# Side-chain swaps in a minibinder against a LytR/AlgR family response regulator

The target is a LytR/AlgR family response regulator transcription factor from Chitinophagaceae, possibly a single domain of it.

Target: MMIPFFVWKSKQLLPVNPEDVLFLRAMGNYTEVVLRNYKLFMVRSTLLNALKKLPPELFIKTHRGWAVSILHIVNVEKDTVKVGKTAIPISRKLYKTVLGQLNVIE

Starting binder: MSKAEKYRIAKRIGDEFLADNGLTGGLNSFEVHQFYDRAMREFRELVPGADKKLLEAFEDAVFQVIEDFMEAQ

Here is the predicted structure of the unmutated complex.
């Protein structure tokens, strides 16, 4: 069982299991956290700072504005990673780094 | 511009966004992003020359409206 992280919503702190996160997306000074049941939270944090509260072995930054959970990757293509039903961009700059984080056999 | 005025502007844009897209509340991730982009664009048109602090304050209002739409059932 992973240690939960917490998010503010409507003056309450709500626990979130990192294994339930599909991906994170930057939106201005906010980061959207999307769960596998497709509930979402907006946290007032940069993507980088939000990732600091998450297990680093589980989350891969694919783009300046996107990070994905390795647990929920459906497939990886040249410029996208599919997570659940969502296609998420991989920047050309980060492509080899993303592959290096994906425990590829052979 | 007061916090209440920023919220009223964001809420008006949000209500128009819902109507234009046939939505009554609750937004998925795609719709959240579409509304956010529209709201920030329309605010810059409404207040040409808004500085960074004003844009960030308006952004907070937009996210408050998003939260309110998620809670409306």
């Amino acid at each position: 069982m992973m240690i939960p992280f917490f998010v503010w919503k409507s003056k309450q702190l709500l626990p979130v299991n990192p294994e339930d996160v599909l991906f994170l997306r930057a939106m201005g000074n906010y980061t959207e956290v999307v769960l596998r049941n497709y509930k979402l939270f907006m946290v007032r944090s940069t993507l980088l700072n939000a990732l600091k509260k998450l297990p680093p072995e589980l989350f891969i930054k694919t783009h300046r504005g996107w990070a994905v959970s390795i647990l929920h990757i459906v497939n990886v293509e040249k410029d996208t990673v599919k997570v659940g039903k969502t296609a998420i961009p991989i920047s050309r700059k980060l492509y080899k780094t993303v592959l290096g984080q994906l425990n590829v056999i052979e | 511009m007061s916090k209440a005025e920023k919220y009223r502007i964001a809420k008006r844009i949000g209500d128009e966004f819902l109507a234009d897209n046939g939505l009554t509340g609750g937004l998925n991730s795609f719709e959240v992003h579409q509304f956010y982009d529209r709201a920030m664009r329309e605010f810059r048109e409404l207040v040409p020359g808004a500085d960074k602090k004003l844009l960030e304050a308006f952004e907070d209002a937009v996210f408050q409206v998003i939260e309110d739409f998620m809670e409306a059932q």

All structures and binding outcomes here are computed predictions, untested by experiment.

## Trial 1: E56L and F63Y

Q: On binder helix 3, E56 grazes target N29, while F63 rests against target M27, Y30 and M42. Do E56L and F63Y together enhance predicted binding?

A: No, they reduce it greatly, and the starting design remains the incumbent, the best so far. Y63 keeps its neighbours and hydrogen-bonds to the backbone of target M27, but binder E59 loses its packing against target Y30, and binder E67 its bonds to target S10. L56 still grazes target N29. Extra bulk at 63 may shift the helix, though neither swap is isolated.

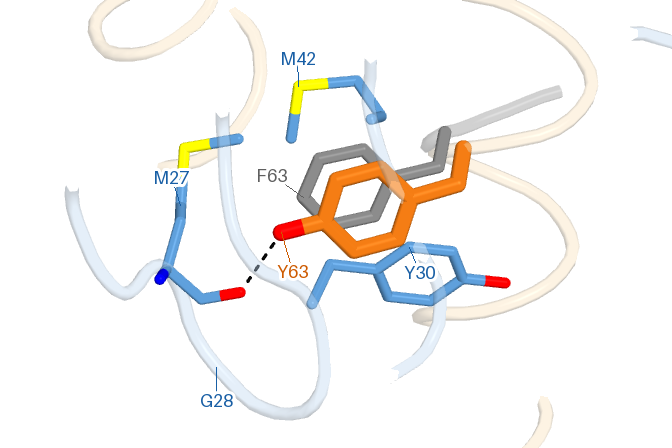
F63Y, with the old side chain gray, the new one orange, and target M27, G28, Y30 and M42 blue. Throughout, dashed lines are the polar contacts of just the one model drawn; a bond that most other predictions lack is treated as absent in the text.

## Trial 2: L27F

Q: Binder L27, in a loop, brushes target L40. Would L27F be preferred over the incumbent for engaging the target?

A: No, neither is predicted to bind better, so the incumbent stays. Phenylalanine makes the same marginal contact, probably sitting too far out to bury its ring against the target.

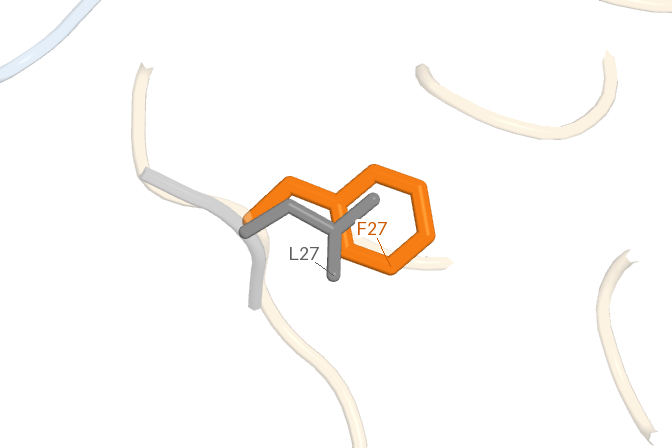
L27F, with no target residue near enough to draw.

## Trial 3: M70T

Q: M70, on binder helix 3, lies against target L40. Is the M70T version a better binder?

A: No, the two are on par in the prediction, and M70 is kept. Threonine has no lasting contact with the target, which suggests that methionine's hydrophobic contact is worth little.

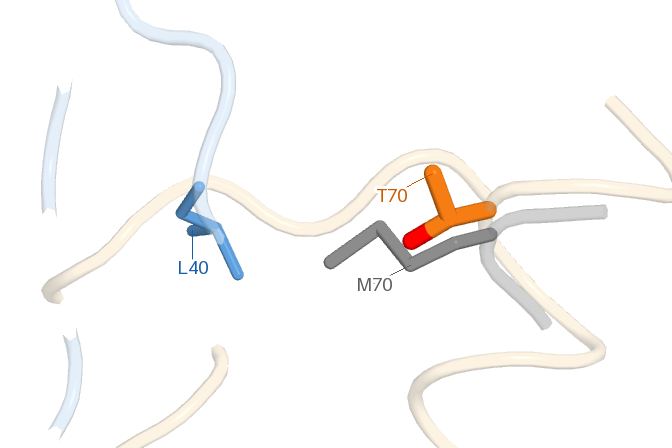
M70T beside target L40.

## Trial 4: E56D

Q: Binder E56 only just reaches N29, in a target loop. Tighter or looser binding after E56D?

A: Tighter, as modelled, and this becomes the incumbent. Binder D56 and E59 each gain a hydrogen bond to target N29. The charge is unchanged, so the likely benefit is a shorter side chain that places its carboxylate better for the asparagine's amide.

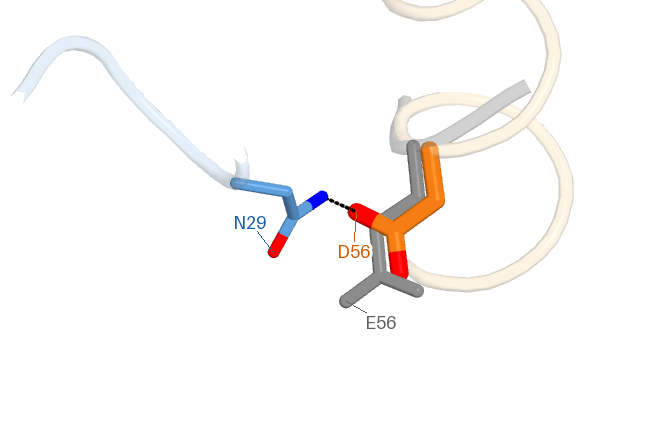
E56D beside target N29.

## Trial 5: D60E and E71R

Q: On binder helix 3, D60 hydrogen-bonds to target Y30 and forms a salt bridge with target R44, while E71 hydrogen-bonds to target S10. What's the binding verdict on D60E with E71R?

A: Unfavorable: predicted binding is weaker, and both swaps are dropped. E60 keeps the salt bridge but loses the bond to target Y30, and R71 merely skims target S10. Either loss could be responsible.

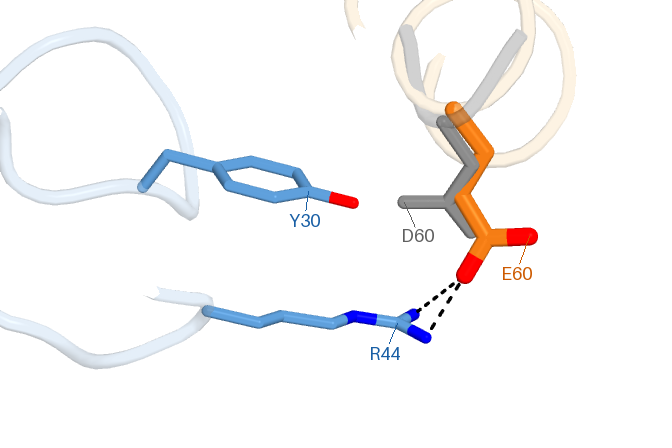
D60E with target Y30 and R44.

## Trial 6: E59D and F63I

Q: On binder helix 3, E59 lies along target G28, N29 and Y30, bonding to N29's backbone and side chain. Binder F63 meets target M27, Y30 and M42. Do E59D and F63I enhance binding?

A: No, predicted binding is essentially unaltered, and the incumbent stands. D59 loses target G28 and the side-chain bond to N29, and I63 loses target M27. Bonds from binder H33 to target R25 and binder E67 to target S10 also go. The swaps may both be harmless, or one may offset the other.

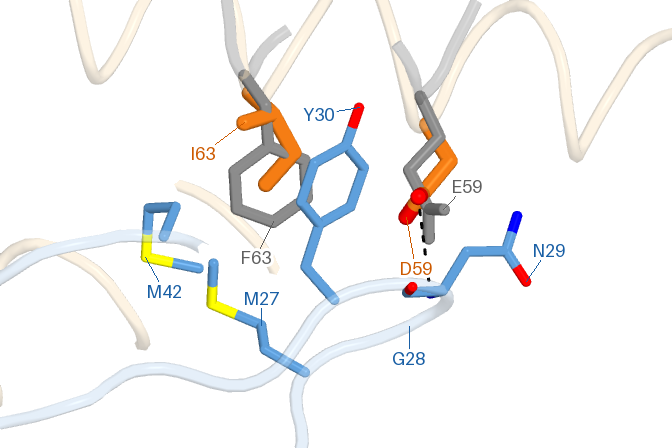
E59D and F63I with target M27, G28, N29, Y30 and M42.

## Trial 7: D60E

Q: Binder D60 engages both Y30 and R44 of the target. Would D60E alone be preferred over the incumbent?

A: No, the incumbent is predicted to bind better and stays. Again the salt bridge survives and the bond to target Y30 disappears, and binder H33 also loses its bond to target R25. Glutamate's extra methylene probably carries the carboxylate past the spot where it serves both partners. This swap could account for trial 5 by itself.

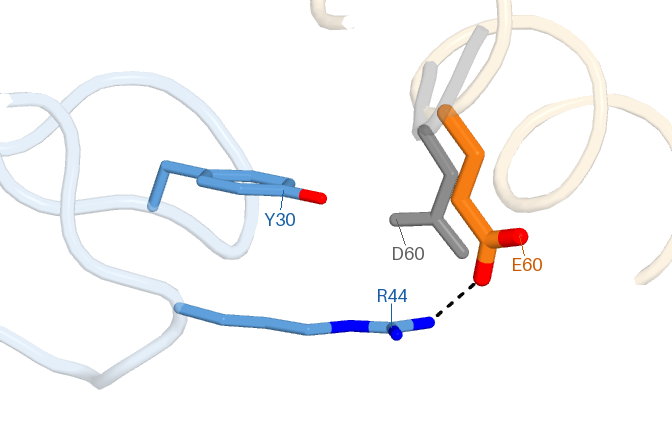
D60E beside target Y30 and R44.

## Trial 8: E71A

Q: E71, near the binder's C-terminus, hydrogen-bonds to target S10. Does E71A make a better binder than the incumbent?

A: No, they are computed to be on par, so E71 remains. Alanine makes no persistent target contact. The lost bond apparently adds little, as is common where water can take a partner's place.

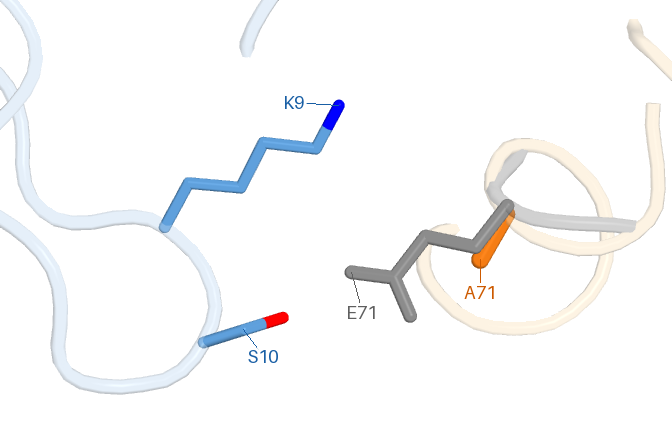
E71A near target K9 and S10.

## Trial 9: V32I

Q: V32, on binder helix 2, sits against target M27 and L40. Tighter or looser after V32I?

A: Neither, really, in the prediction, and V32 stays. Isoleucine meets the same hydrophobic partners, so its added carbon seems to fit without filling any useful space.

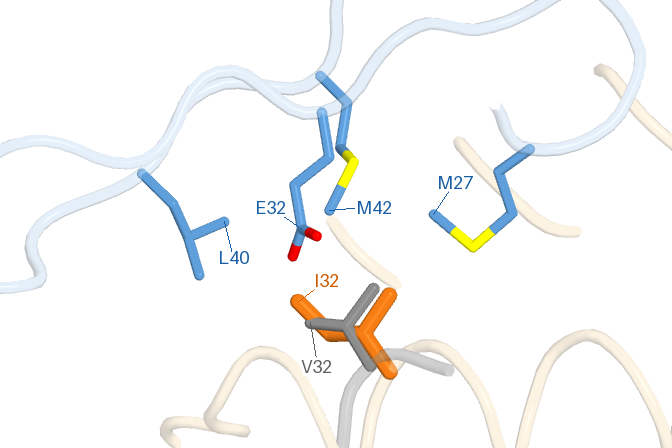
V32I among target M27, E32, L40 and M42.

## Trial 10: F63W

Q: Binder F63 covers the largely nonpolar patch of target M27, Y30 and M42. What's the verdict on F63W?

A: Unfavorable: modelled binding is much weaker, and the swap is discarded. Tryptophan touches the same patch, but binder V32 parts from target M27, and binder H33 loses a hydrogen bond to target E32. The larger ring may prop helix 2 away, echoing the crowding suspected with tyrosine.

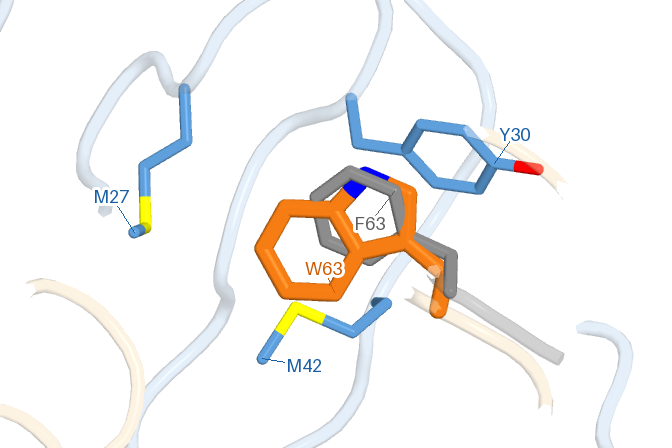
F63W with target M27, Y30 and M42.

## Trial 11: S29A

Q: S29, on binder helix 2, hydrogen-bonds to target E32. Does S29A enhance binding?

A: No, computed binding is about the same, and serine is retained. Alanine lightly touches target F23, E32, V34 and L40, while binder V32 trades target L40 for M42. Bonds from binder H33 to target E32 and binder E67 to the backbone of target S10 are lost. Nonpolar contact may compensate, or these bonds may matter little.

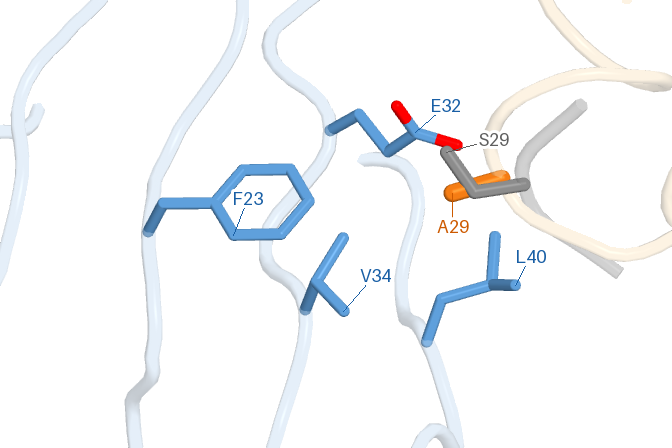
S29A among target F23, E32, V34 and L40.

## Trial 12: E59Y

Q: Binder E59 follows target G28, N29 and Y30 and hydrogen-bonds to N29. Would E59Y be preferred for engaging the target?

A: No, the incumbent is predicted to bind far better and is kept. The variant cannot be placed reliably on the target, so its contacts offer no explanation. A bulky, neutral ring is plausibly a poor substitute for a carboxylate against this loop.

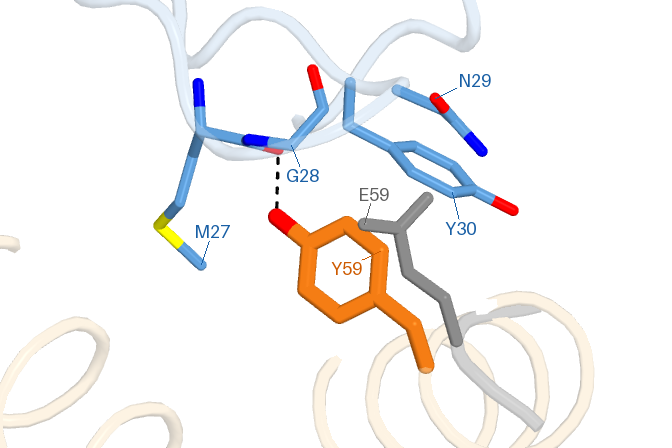
E59Y with target M27, G28, N29 and Y30.

## Trial 13: M70N and E71D

Q: Binder M70 leans on target L40, and binder E71 bonds to target S10. Is the version with M70N and E71D a better binder?

A: Yes, it is predicted to be, and it becomes the incumbent. D71 forms a salt bridge with target K9, N70 hardly reaches target L40, and binder H33 loses its bond to target E32. The new charge pair is a plausible cause, but neither swap is tested alone, so the credit belongs to the combination.

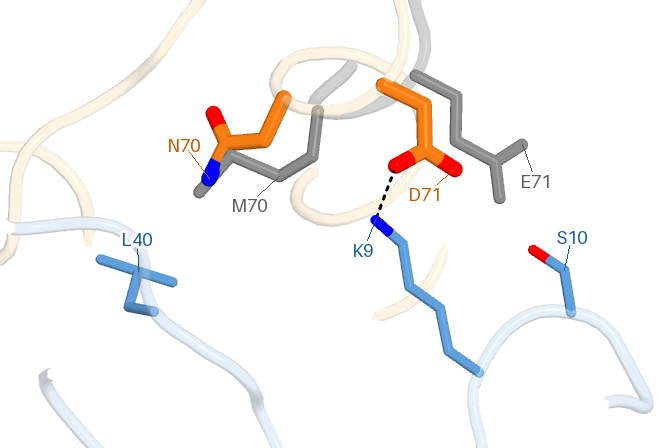
M70N and E71D with target K9, S10 and L40.

## Trial 14: Y36S and E59L

Q: Y36, on binder helix 2, now just brushes target M27 and G28, while binder E59 still lies along target G28 to Y30, bonded to N29. Tighter or looser after Y36S and E59L?

A: Far looser, by prediction, and the incumbent holds. No trustworthy bound arrangement emerges. Leucine's side chain cannot hydrogen-bond, so the resemblance to trial 12 points to the missing carboxylate, though removing the ring at 36 may contribute.

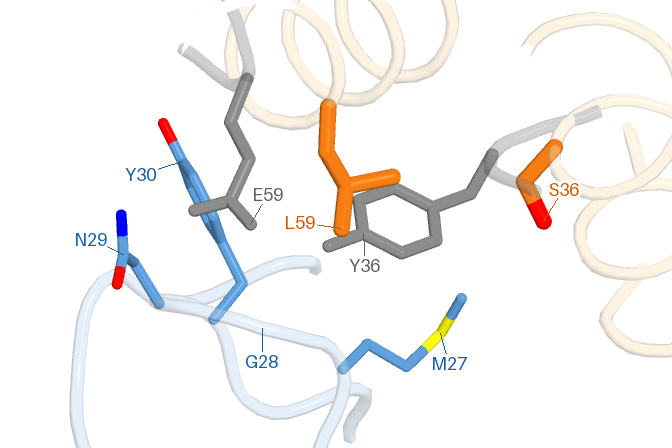
Y36S and E59L with target M27, G28, N29 and Y30.

## Trial 15: F63V

Q: Binder F63 still contacts target M27, Y30 and M42. What's the binding verdict on F63V?

A: Favorable: predicted binding is stronger, making this the incumbent. Valine keeps target Y30 and M42 but gives up M27. Binder H33 switches its hydrogen bond from target R25 to E32, while binder E59 and E67 lose their packing against target G28 and K9, respectively. The contacts alone do not explain the gain, but a compact side chain may let the helices settle more comfortably. Isoleucine might have done likewise in trial 6, masked by E59D.

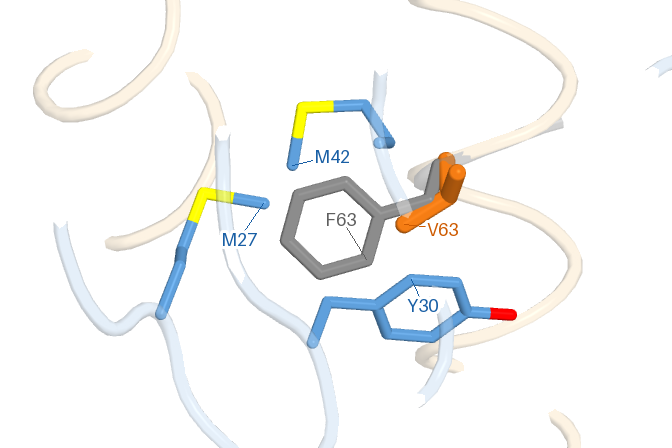
F63V with target M27, Y30 and M42.

## Trial 16: H33F

Q: H33, on binder helix 2, rests on target R25 and M27 and hydrogen-bonds to target E32. Does H33F enhance binding?

A: No, expected binding is about the same, and histidine stays. Phenylalanine spreads across target R25, A26, M27 and E32, and that broader packing may balance the lost hydrogen bond.

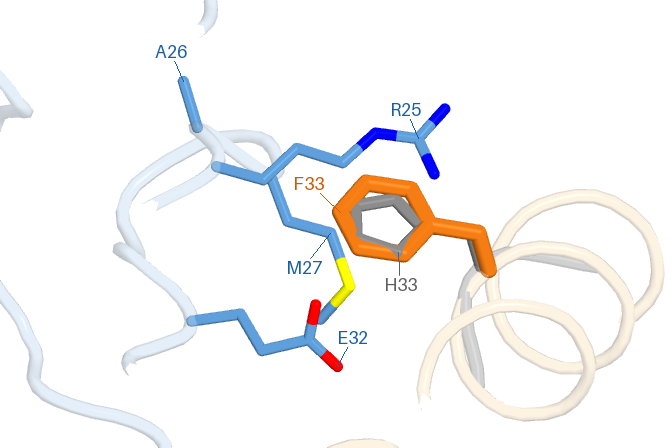
H33F with target R25, A26, M27 and E32.

## What this target wants

The best design comes from trial 15. It carries E56D, F63V, M70N and E71D and is predicted to bind far better than the start.

Final binder: MSKAEKYRIAKRIGDEFLADNGLTGGLNSFEVHQFYDRAMREFRELVPGADKKLLDAFEDAVVQVIEDFNDAQ

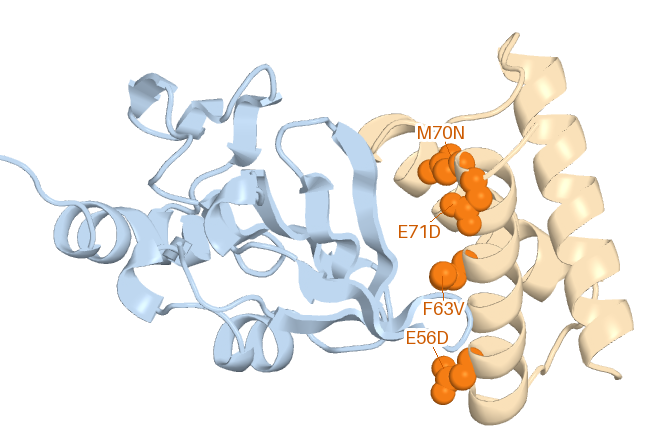
The final complex, with the target pale blue, the binder pale orange, and side chains that differ from the start as orange spheres.

The predictions favor acidic side chains of the appropriate length along binder helix 3: D56 and E59 for target N29, D60 for target Y30 and R44, and D71, tested only alongside N70, for target K9. Among them, binder position 63 does best with a compact hydrophobic residue, valine, against target Y30 and M42.

On binder helix 2, V32, H33 and Y36 cover target M27, while S29 and H33 bond to target E32. The single swaps tried at binder positions 27, 29, 32 and 33 make little difference.

The predictions argue against lengthening binder D60, replacing the acid at 59 with an aromatic or hydrophobic residue, and putting anything larger than phenylalanine at 63.